Side-chain changes in a minibinder against a FAS1-like dehydratase domain

The target is a FAS1-like dehydratase domain-containing protein from Actinomycetota.

Target sequence: MTDTGRTDTGSTDTGSTDTGRIDTGRIGHRYPVYRYEVSRAKIEEYAASVGFAVPDVPVGTPMEAPGMFAACFTVMRGAALLREDEGLGGSGAIVHAGQEYEFHGRVRSGDVLRCTPTITDVRDRGAHTYLTLEIECVDESSERPVATSRQTIAYLGAAA

Starting binder sequence: MNEENIKTKTADVIYKDVVADFTVKKDLETGIYWISYKISLPTGDIETLKKLLKGADEVVEEVL

Predicted structure:
């Protein structure tokens, strides 16, 4: 019995799909486009929930969101999409492991964003599988870039 | 991107044994900015995530 050169060391089966792990064929999977209207009320609720103060502005003046407000229209929606995707085999614990954002300006109340979610990476590391979901958000009316989110989700091994 | 025109601030936010290293970068010519973090242990705990988000927004406001 030879034991060198095998790619399935550290697993009881010979492939990621055989171990209950996510198939790398999911890379490139695009979820349905969604829209998100940024409201003053949601900005205020986000700020209160995390304990961060935002400056008040007169009624009718766009309110600038804190940078991490973007989690409301990216991470939260991405987490829900991944949780509901039966093709990902979501029987194990799913936890947030990391985040990257690129912003092309501040997000403000009144903005309407069109967001496109795509799985861009799937990798096995030890007992865990790491998935990257990229969400590209543009301003609906102008088509200008607003934000790109890359969230890294860990699918924890059952016995880990 | 010209690295000489990039303003960068890093900070750690720590809560319940979870450490998040935040990096905020801003390109001073274009105004494009990046927020990134990695969490020392993956977490699903909502109170931990809220503390991390608060800390990140404090760093972002210092950079912008």
């Amino acid at each position: 019995m030879t034991d060198t050169g095998r790619t399935d060391t550290g697993s009881t089966d010979t492939g990621s799909t055989d171990t209950g792990r996510i198939d790398t064929g999911r890379i490139g999977h695009r979820y349905p486009v969604y829209r998100y209207e940024v409201s003053r009320a949601k900005i205020e609720e986000y700020a209160a929930s995390v304990g961060f103060a935002v400056p008040d502005v007169p009624v009718g003046t766009p309110m600038e969101a804190p940078g991490m407000f973007a989690a409301c229209f990216t991470v939260m929606r991405g987490a829900a999409l991944l949780r509901e995707d039966e093709g990902l085999g979501g029987s194990g614990a799913i936890v947030h492991a990391g985040q990257e954002y690129e912003f092309h300006g501040r997000v403000r109340s009144g903005d309407v964003l069109r967001c496109t979610p795509t799985i861009t990476d799937v990798r096995d590391r030890g007992a865990h599988t790491y998935l990257t979901l990229e969400i590209e958000c543009v301003d609906e009316s102008s088509e200008r870039p607003v934000a790109t989110s890359r969230q890294t989700i860990a699918y924890l091994g059952a016995a880990a | 991107m010209n690295e000489e025109n990039i303003k960068t601030k890093t900070a750690d936010v720590i809560y319940k044994d979870v450490v998040a290293d935040f990096t905020v970068k801003k390109d001073l010519e274009t105004g494009i900015y990046w927020i990134s973090y990695k969490i020392s242990l993956p977490t699903g705990d909502i109170e931990t995530l809220k503390k991390l988000l608060k800390g990140a927004d404090e760093v972002v406001e210092e950079v912008l």

All structures here are computed, and the effects on binding are predictions that no experiment has checked.

The first candidate puts isoleucine in place of Pro42, a binder loop residue that touches the target's Val95, Ala97 and Ala154. Predicted affinity is lower. Ile42 keeps only the Val95 contact, and the binder's Tyr37 and Ile39 each lose an interaction with target His96. A bulky, branched side chain may shift the loop.

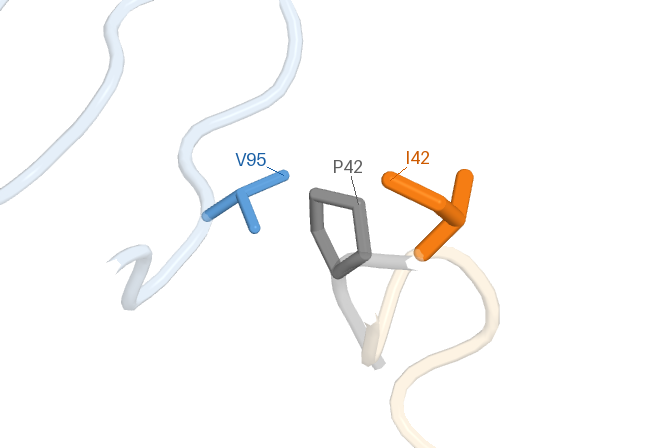
Isoleucine (orange) in place of Pro42 (gray), beside target Val95 (blue). Dashes in these pictures mark polar contacts in a single prediction; the text counts only contacts that most of the models share.

The next candidate has leucine in place of both Gly31 and Ser36, in the binder's third strand. Gly31 grazes target Phe103, and Ser36 rests against target Glu100. It ranks far lower than the start. No reliable bound arrangement emerges, so contacts cannot show which change is responsible.

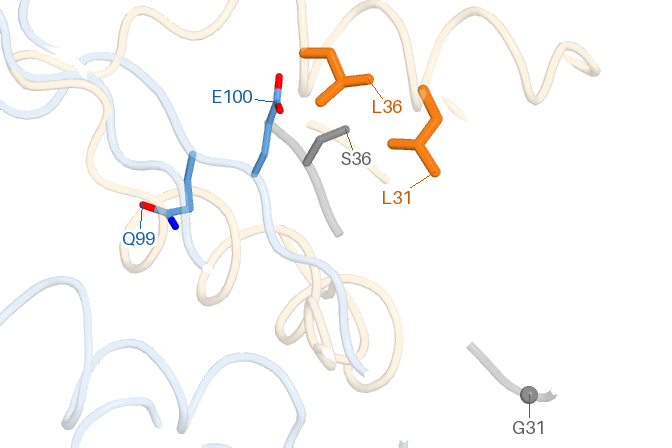
Leucines in place of Gly31 and Ser36, overlaid on the earlier pose with target Gln99 and Glu100.

Aspartate in place of Tyr33 comes with glutamine in place of Leu64. Tyr33 lies against target Phe103 and shares a backbone hydrogen bond with it, while the terminal Leu64 touches target Arg106. The pair is expected to hurt. The backbone bond survives, but both side-chain contacts disappear. Lost nonpolar surface probably outweighs the contacts gained by the binder's Leu41 and Thr43.

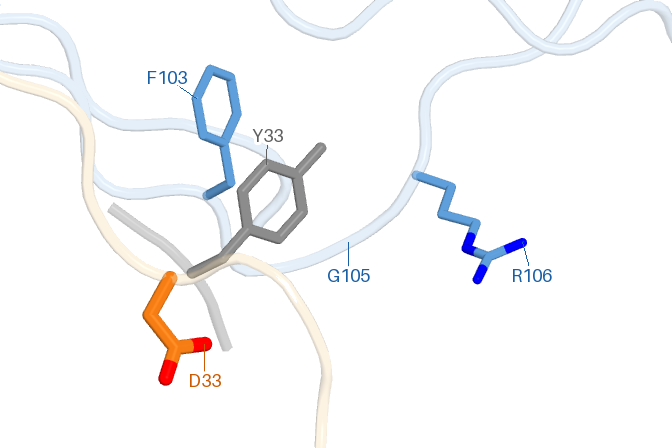
Aspartate in place of Tyr33, with target Phe103, Gly105 and Arg106.

Another candidate combines proline in place of Tyr33 with leucine in place of Tyr37. Tyr33 pairs with target Phe103; Tyr37 pairs with target Gln99, hydrogen-bonds to His96 and touches Met68 and Gly98. Predicted affinity is far lower, and the binder cannot be placed with confidence. Proline lacks an amide hydrogen and may disrupt strand pairing, though losing the Tyr37 ring could also matter.

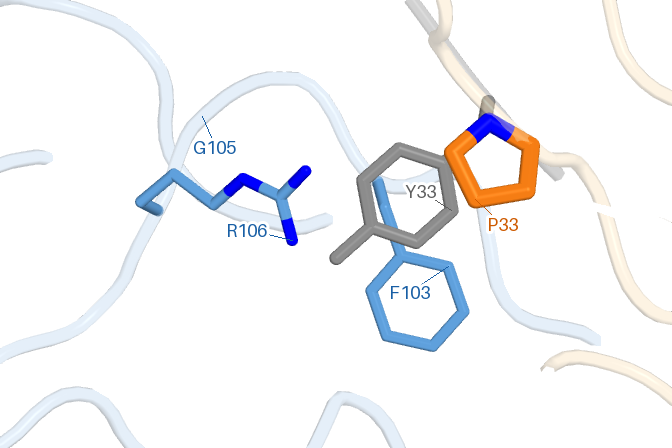
Proline in place of Tyr33, with target Phe103, Gly105 and Arg106.

Alanine in place of Pro42 removes the ring that meets the target's Val95, Ala97 and Ala154. This ranks higher than the start and becomes the best design so far. Ala42 only brushes target Ile94, but binder Leu41 gains a backbone hydrogen bond with target His96, even as binder Tyr37 loses its bond to that histidine. A small, less constrained residue may let the loop settle along the target strand.

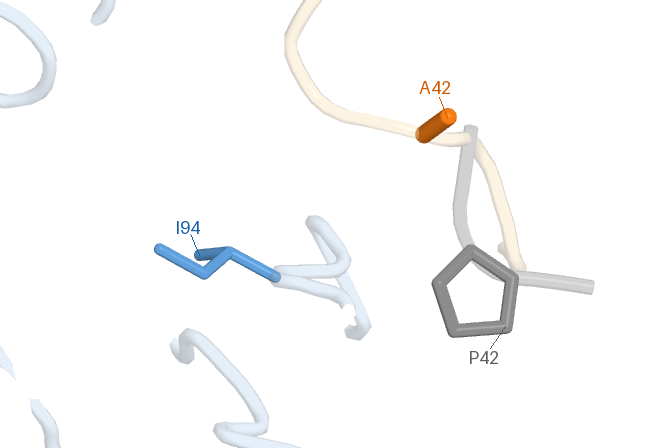
Alanine in place of Pro42, beside target Ile94.

In the binder's helix, phenylalanine goes in place of Leu49 and asparagine in place of Lys54. Leu49 scarcely reaches target Met76, and Lys54 lies against target Val50 and Gly51. The pair is expected to enhance affinity greatly, and both changes are carried forward. Phe49 nestles among the target's Ala71, Val75, Met76 and His96, while Asn54 hydrogen-bonds to the backbone of Val50 and Gly51. The ring plausibly fills a mostly nonpolar hollow while the amide satisfies backbone groups at the end of a target helix, but this candidate cannot separate their contributions.

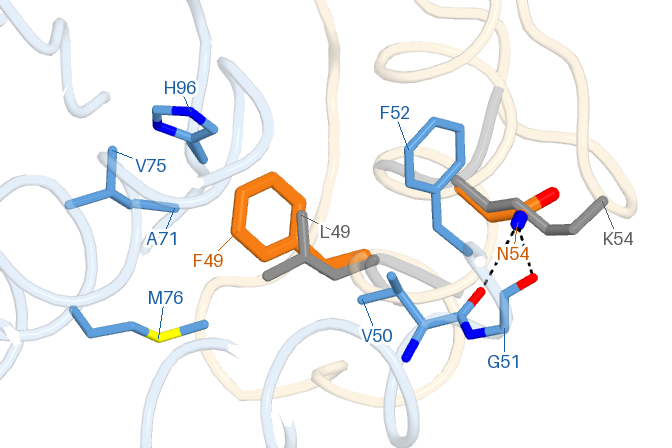
Phenylalanine in place of Leu49 and asparagine in place of Lys54, with target Val50, Gly51, Ala71, Val75, Met76 and His96.

Farther along the helix come threonine in place of Asp57 and arginine in place of Val60. Asp57 hydrogen-bonds to the target's Tyr46 and to the backbone of Gly67 and Met68; Val60 also touches Met68. This ranks far lower than the best design so far and yields no dependable pose. Threonine may be unable to reproduce the carboxylate's bonds, and arginine may fit poorly against a nonpolar methionine.

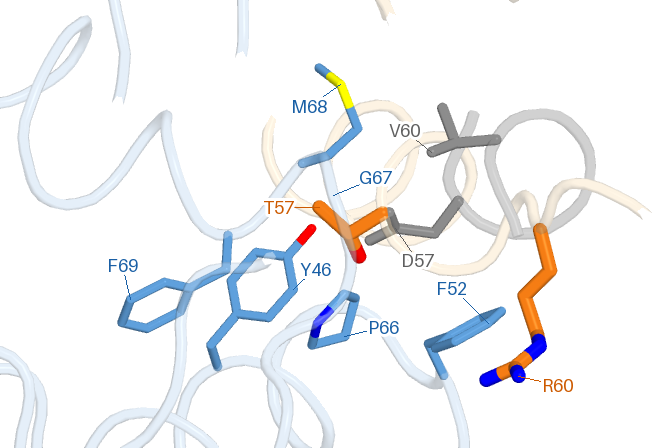
Threonine in place of Asp57 and arginine in place of Val60, overlaid on the earlier pose with target Tyr46, Gly67 and Met68.

Methionine in place of Ile39 alters a loop residue that contacts target His96 and Ala97 and pairs with the Ala97 backbone. The change is predicted to be very harmful. Met39 keeps the backbone bond and the His96 contact but no longer sits against Ala97, and several contacts elsewhere vanish. A flexible, unbranched chain may brace this loop less well.

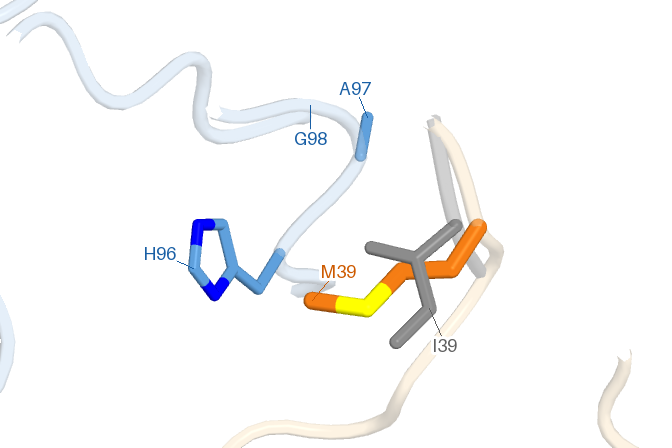
Methionine in place of Ile39, with target His96, Ala97 and Gly98.

Next is glycine in place of Leu53, a helix residue touching target Val50 and Met68. Predicted affinity is much lower. Gly53 makes only glancing contact with target Tyr46 and Met68, and binder Ile35 also loses touch with Met68. Removing the side chain probably leaves a cavity, and glycine may destabilize the helix too.

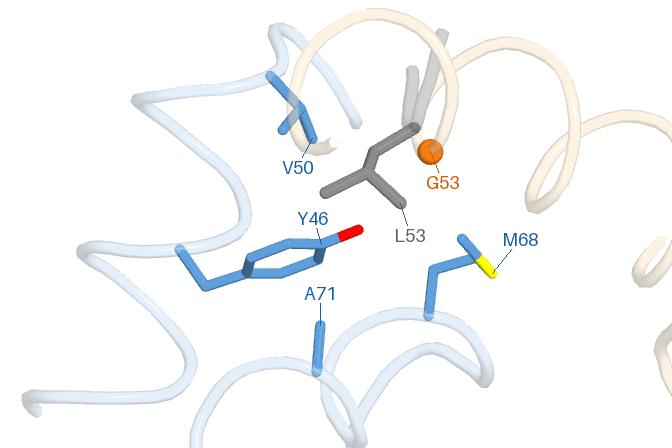
Glycine in place of Leu53, with target Tyr46, Val50, Met68 and Ala71.

Methionine in place of Phe49 exchanges the ring that meets the target's Ala71, Val75, Met76 and His96 for a flexible chain. This is expected to hurt considerably. Met49 manages only a light touch on His96. Since leucine also made little contact here, the site seems to need the breadth of a ring as well as hydrophobicity.

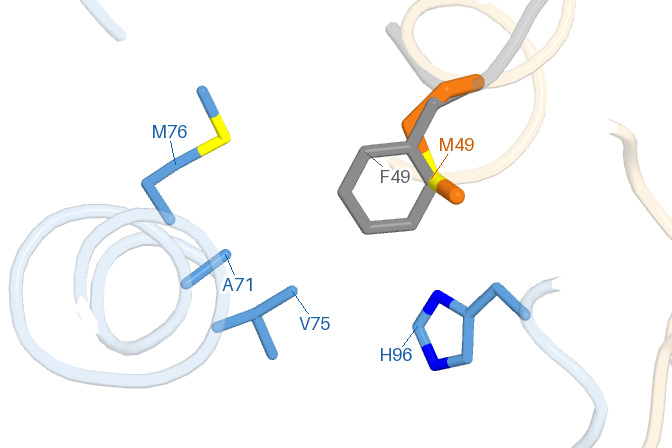
Methionine in place of Phe49, with target Ala71, Val75, Met76 and His96.

Valine in place of Thr43 is paired with serine in place of Asp57. Thr43, in the loop, hydrogen-bonds to the backbone of target Ile94 and touches Val95 and His96; Asp57 bonds to target Tyr46, Gly67 and Met68. The candidate ranks far lower. Val43 loses the hydroxyl's bond but keeps the other contacts and gains a bond from its backbone to target Arg83. Ser57 touches only target Phe52. The lost aspartate network is a likely cause, although neither change is tested alone.

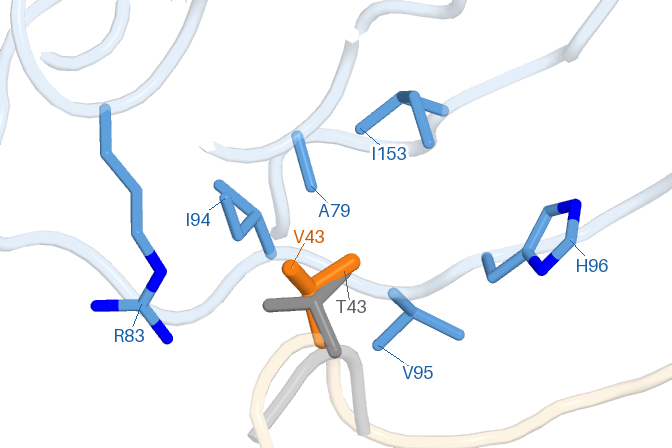
Valine in place of Thr43, with target Arg83, Ile94, Val95 and His96.

Leucine in place of Ile39 moves the branch point of the side chain that lies on target His96 and Ala97. It is expected to reduce affinity sharply. Leu39 keeps the same partners, so its own contacts do not explain the result. Nearby, the binder's Leu41 and Thr43 lose backbone bonds with target His96 and Ile94, suggesting that isoleucine's shape helps position the loop.

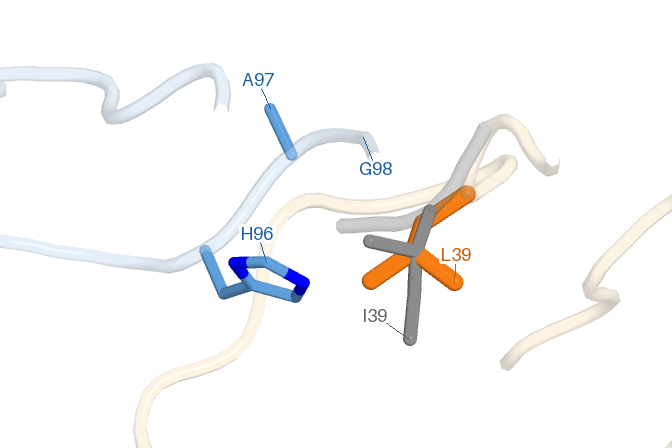
Leucine in place of Ile39, with target His96, Ala97 and Gly98.

The following candidate has valine in place of Ile35 and glutamate in place of Leu41. Ile35, on the third strand, contacts target Gly67, Met68, Tyr101 and Phe103, while Leu41 pairs with the backbone of target His96. Predicted affinity is far lower. Val35 no longer reaches Gly67, and Glu41 has no stable contact with the target. Looser packing and a displaced loop could both contribute.

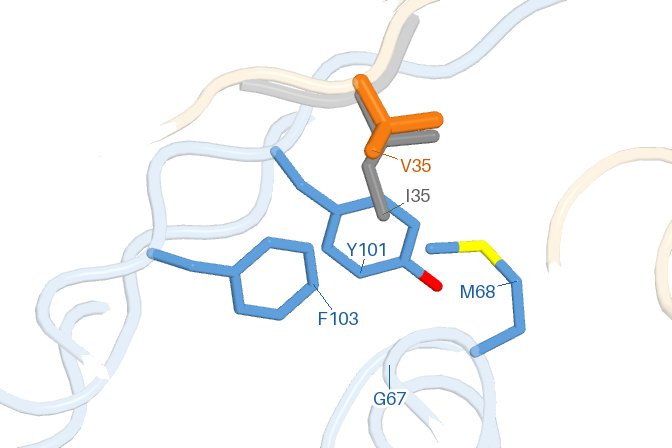
Valine in place of Ile35, with target Gly67, Met68, Tyr101 and Phe103.

Isoleucine in place of Asn54 changes the helix residue that hydrogen-bonds to the backbone of target Val50 and Gly51. This is predicted to be strongly harmful. Ile54 still touches Val50, but its side chain cannot form either bond, which suggests that asparagine's polar group matters in its own right.

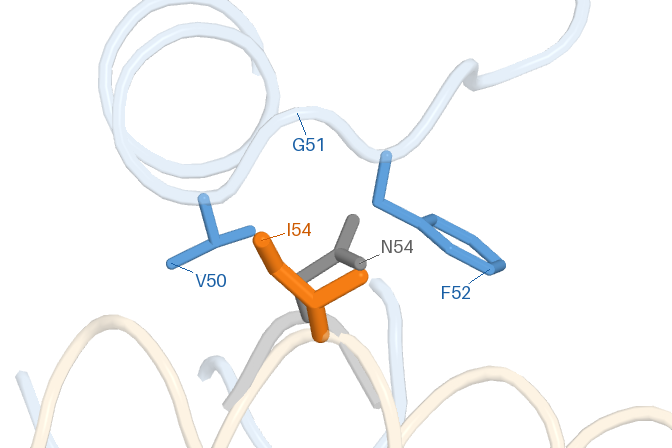
Isoleucine in place of Asn54, with target Val50, Gly51 and Phe52.

Methionine in place of Ala56 lengthens a helix side chain that touches target Met68. The change is expected to help and joins the best design so far. Met56 has the same partner, and binder Glu61 loses a hydrogen bond to target Gly67, so the contacts offer no clear explanation. The longer chain may simply cover Met68 more fully.

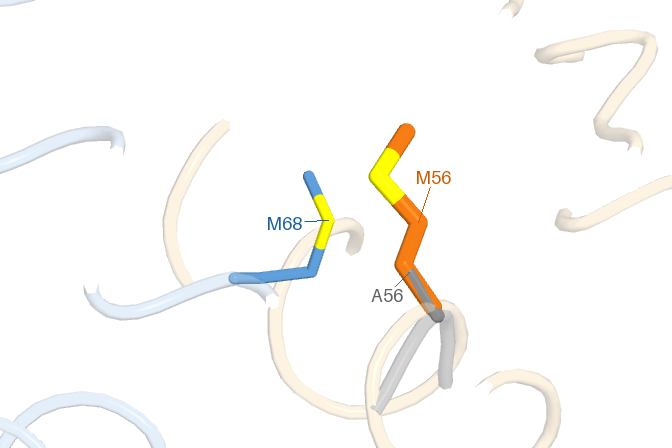
Methionine in place of Ala56, beside target Met68.

Back on the third strand, serine goes in place of Gly31 and leucine in place of Ile35. Gly31 skims target Phe103 and Gly105, and Ile35 rests against target Met68, Tyr101 and Phe103. The candidate ranks much lower. Ser31 remains at the fringe, while Leu35 keeps its strand pairing but loses Met68. As with valine, a poorer fit at position 35 is plausible, but both candidates carry a second change.

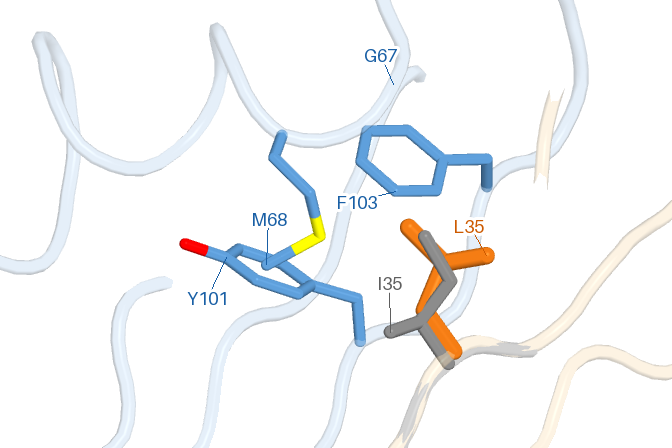
Leucine in place of Ile35, with target Gly67, Met68, Tyr101 and Phe103.

Tyrosine in place of Phe22 comes with leucine in place of Ala42. Phe22, on the second strand, touches target Met68, and Ala42 lightly meets target Ile94 and Val95. Predicted affinity is far lower. Tyr22 makes no lasting target contact, and although Leu42 rests on Val95, binder Ile39 loses its packing against target His96 and Ala97. Bulk at position 42 may again disturb the loop, and the added hydroxyl at 22 may share the blame.

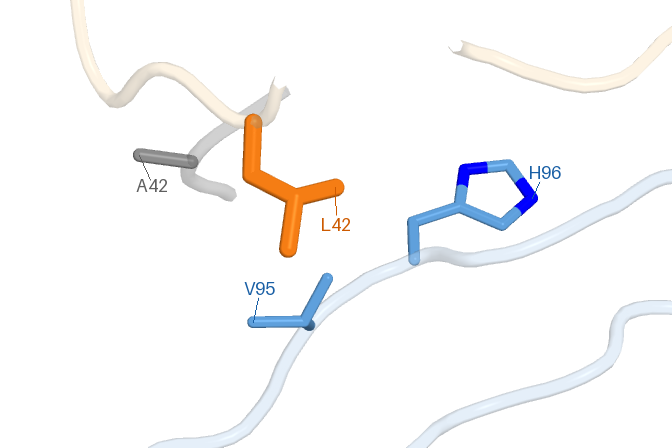
Leucine in place of Ala42, with target Val95 and His96.

The best design overall has alanine in place of Pro42, phenylalanine in place of Leu49, asparagine in place of Lys54 and methionine in place of Ala56. It ranks far higher than the start, and its interface is modeled with confidence.

Final binder sequence: MNEENIKTKTADVIYKDVVADFTVKKDLETGIYWISYKISLATGDIETFKKLLNGMDEVVEEVL

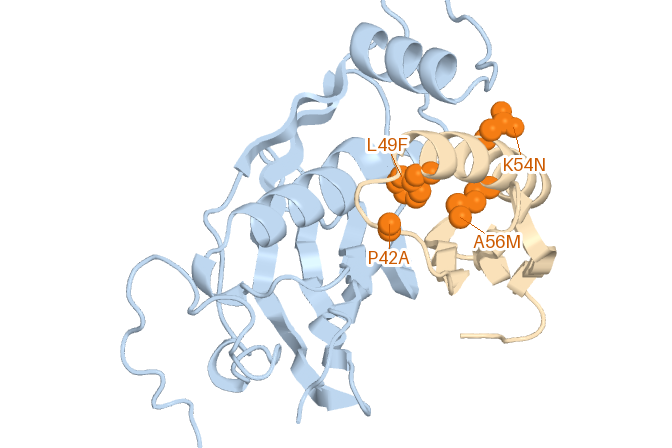
The final complex, with the target pale blue, the binder pale orange and side chains that differ from the start as orange spheres.

Against this target, the predictions favor a binder whose strand and following loop pair with the target backbone from Ile94 to Phe103. Isoleucine suits binder position 39 much better than leucine or methionine, and position 42 does best with a small alanine and poorly with bulky side chains. Evidence from paired changes, which is less direct, supports keeping the binder's Tyr33, Ile35, Tyr37, Leu41 and Thr43 and avoiding proline in the pairing strand.

On the binder's helix, the predictions favor an aromatic ring at 49 against target Ala71, Val75 and Met76, with leucine at 53 and methionine at 56 covering target Met68. Polar side chains are preferred where the target offers its backbone: asparagine at 54 for Val50 and Gly51 and, judging from paired changes, aspartate at 57 for Gly67 and Met68. The changes to avoid are those that hollow out the nonpolar contacts or remove these hydrogen-bonding groups.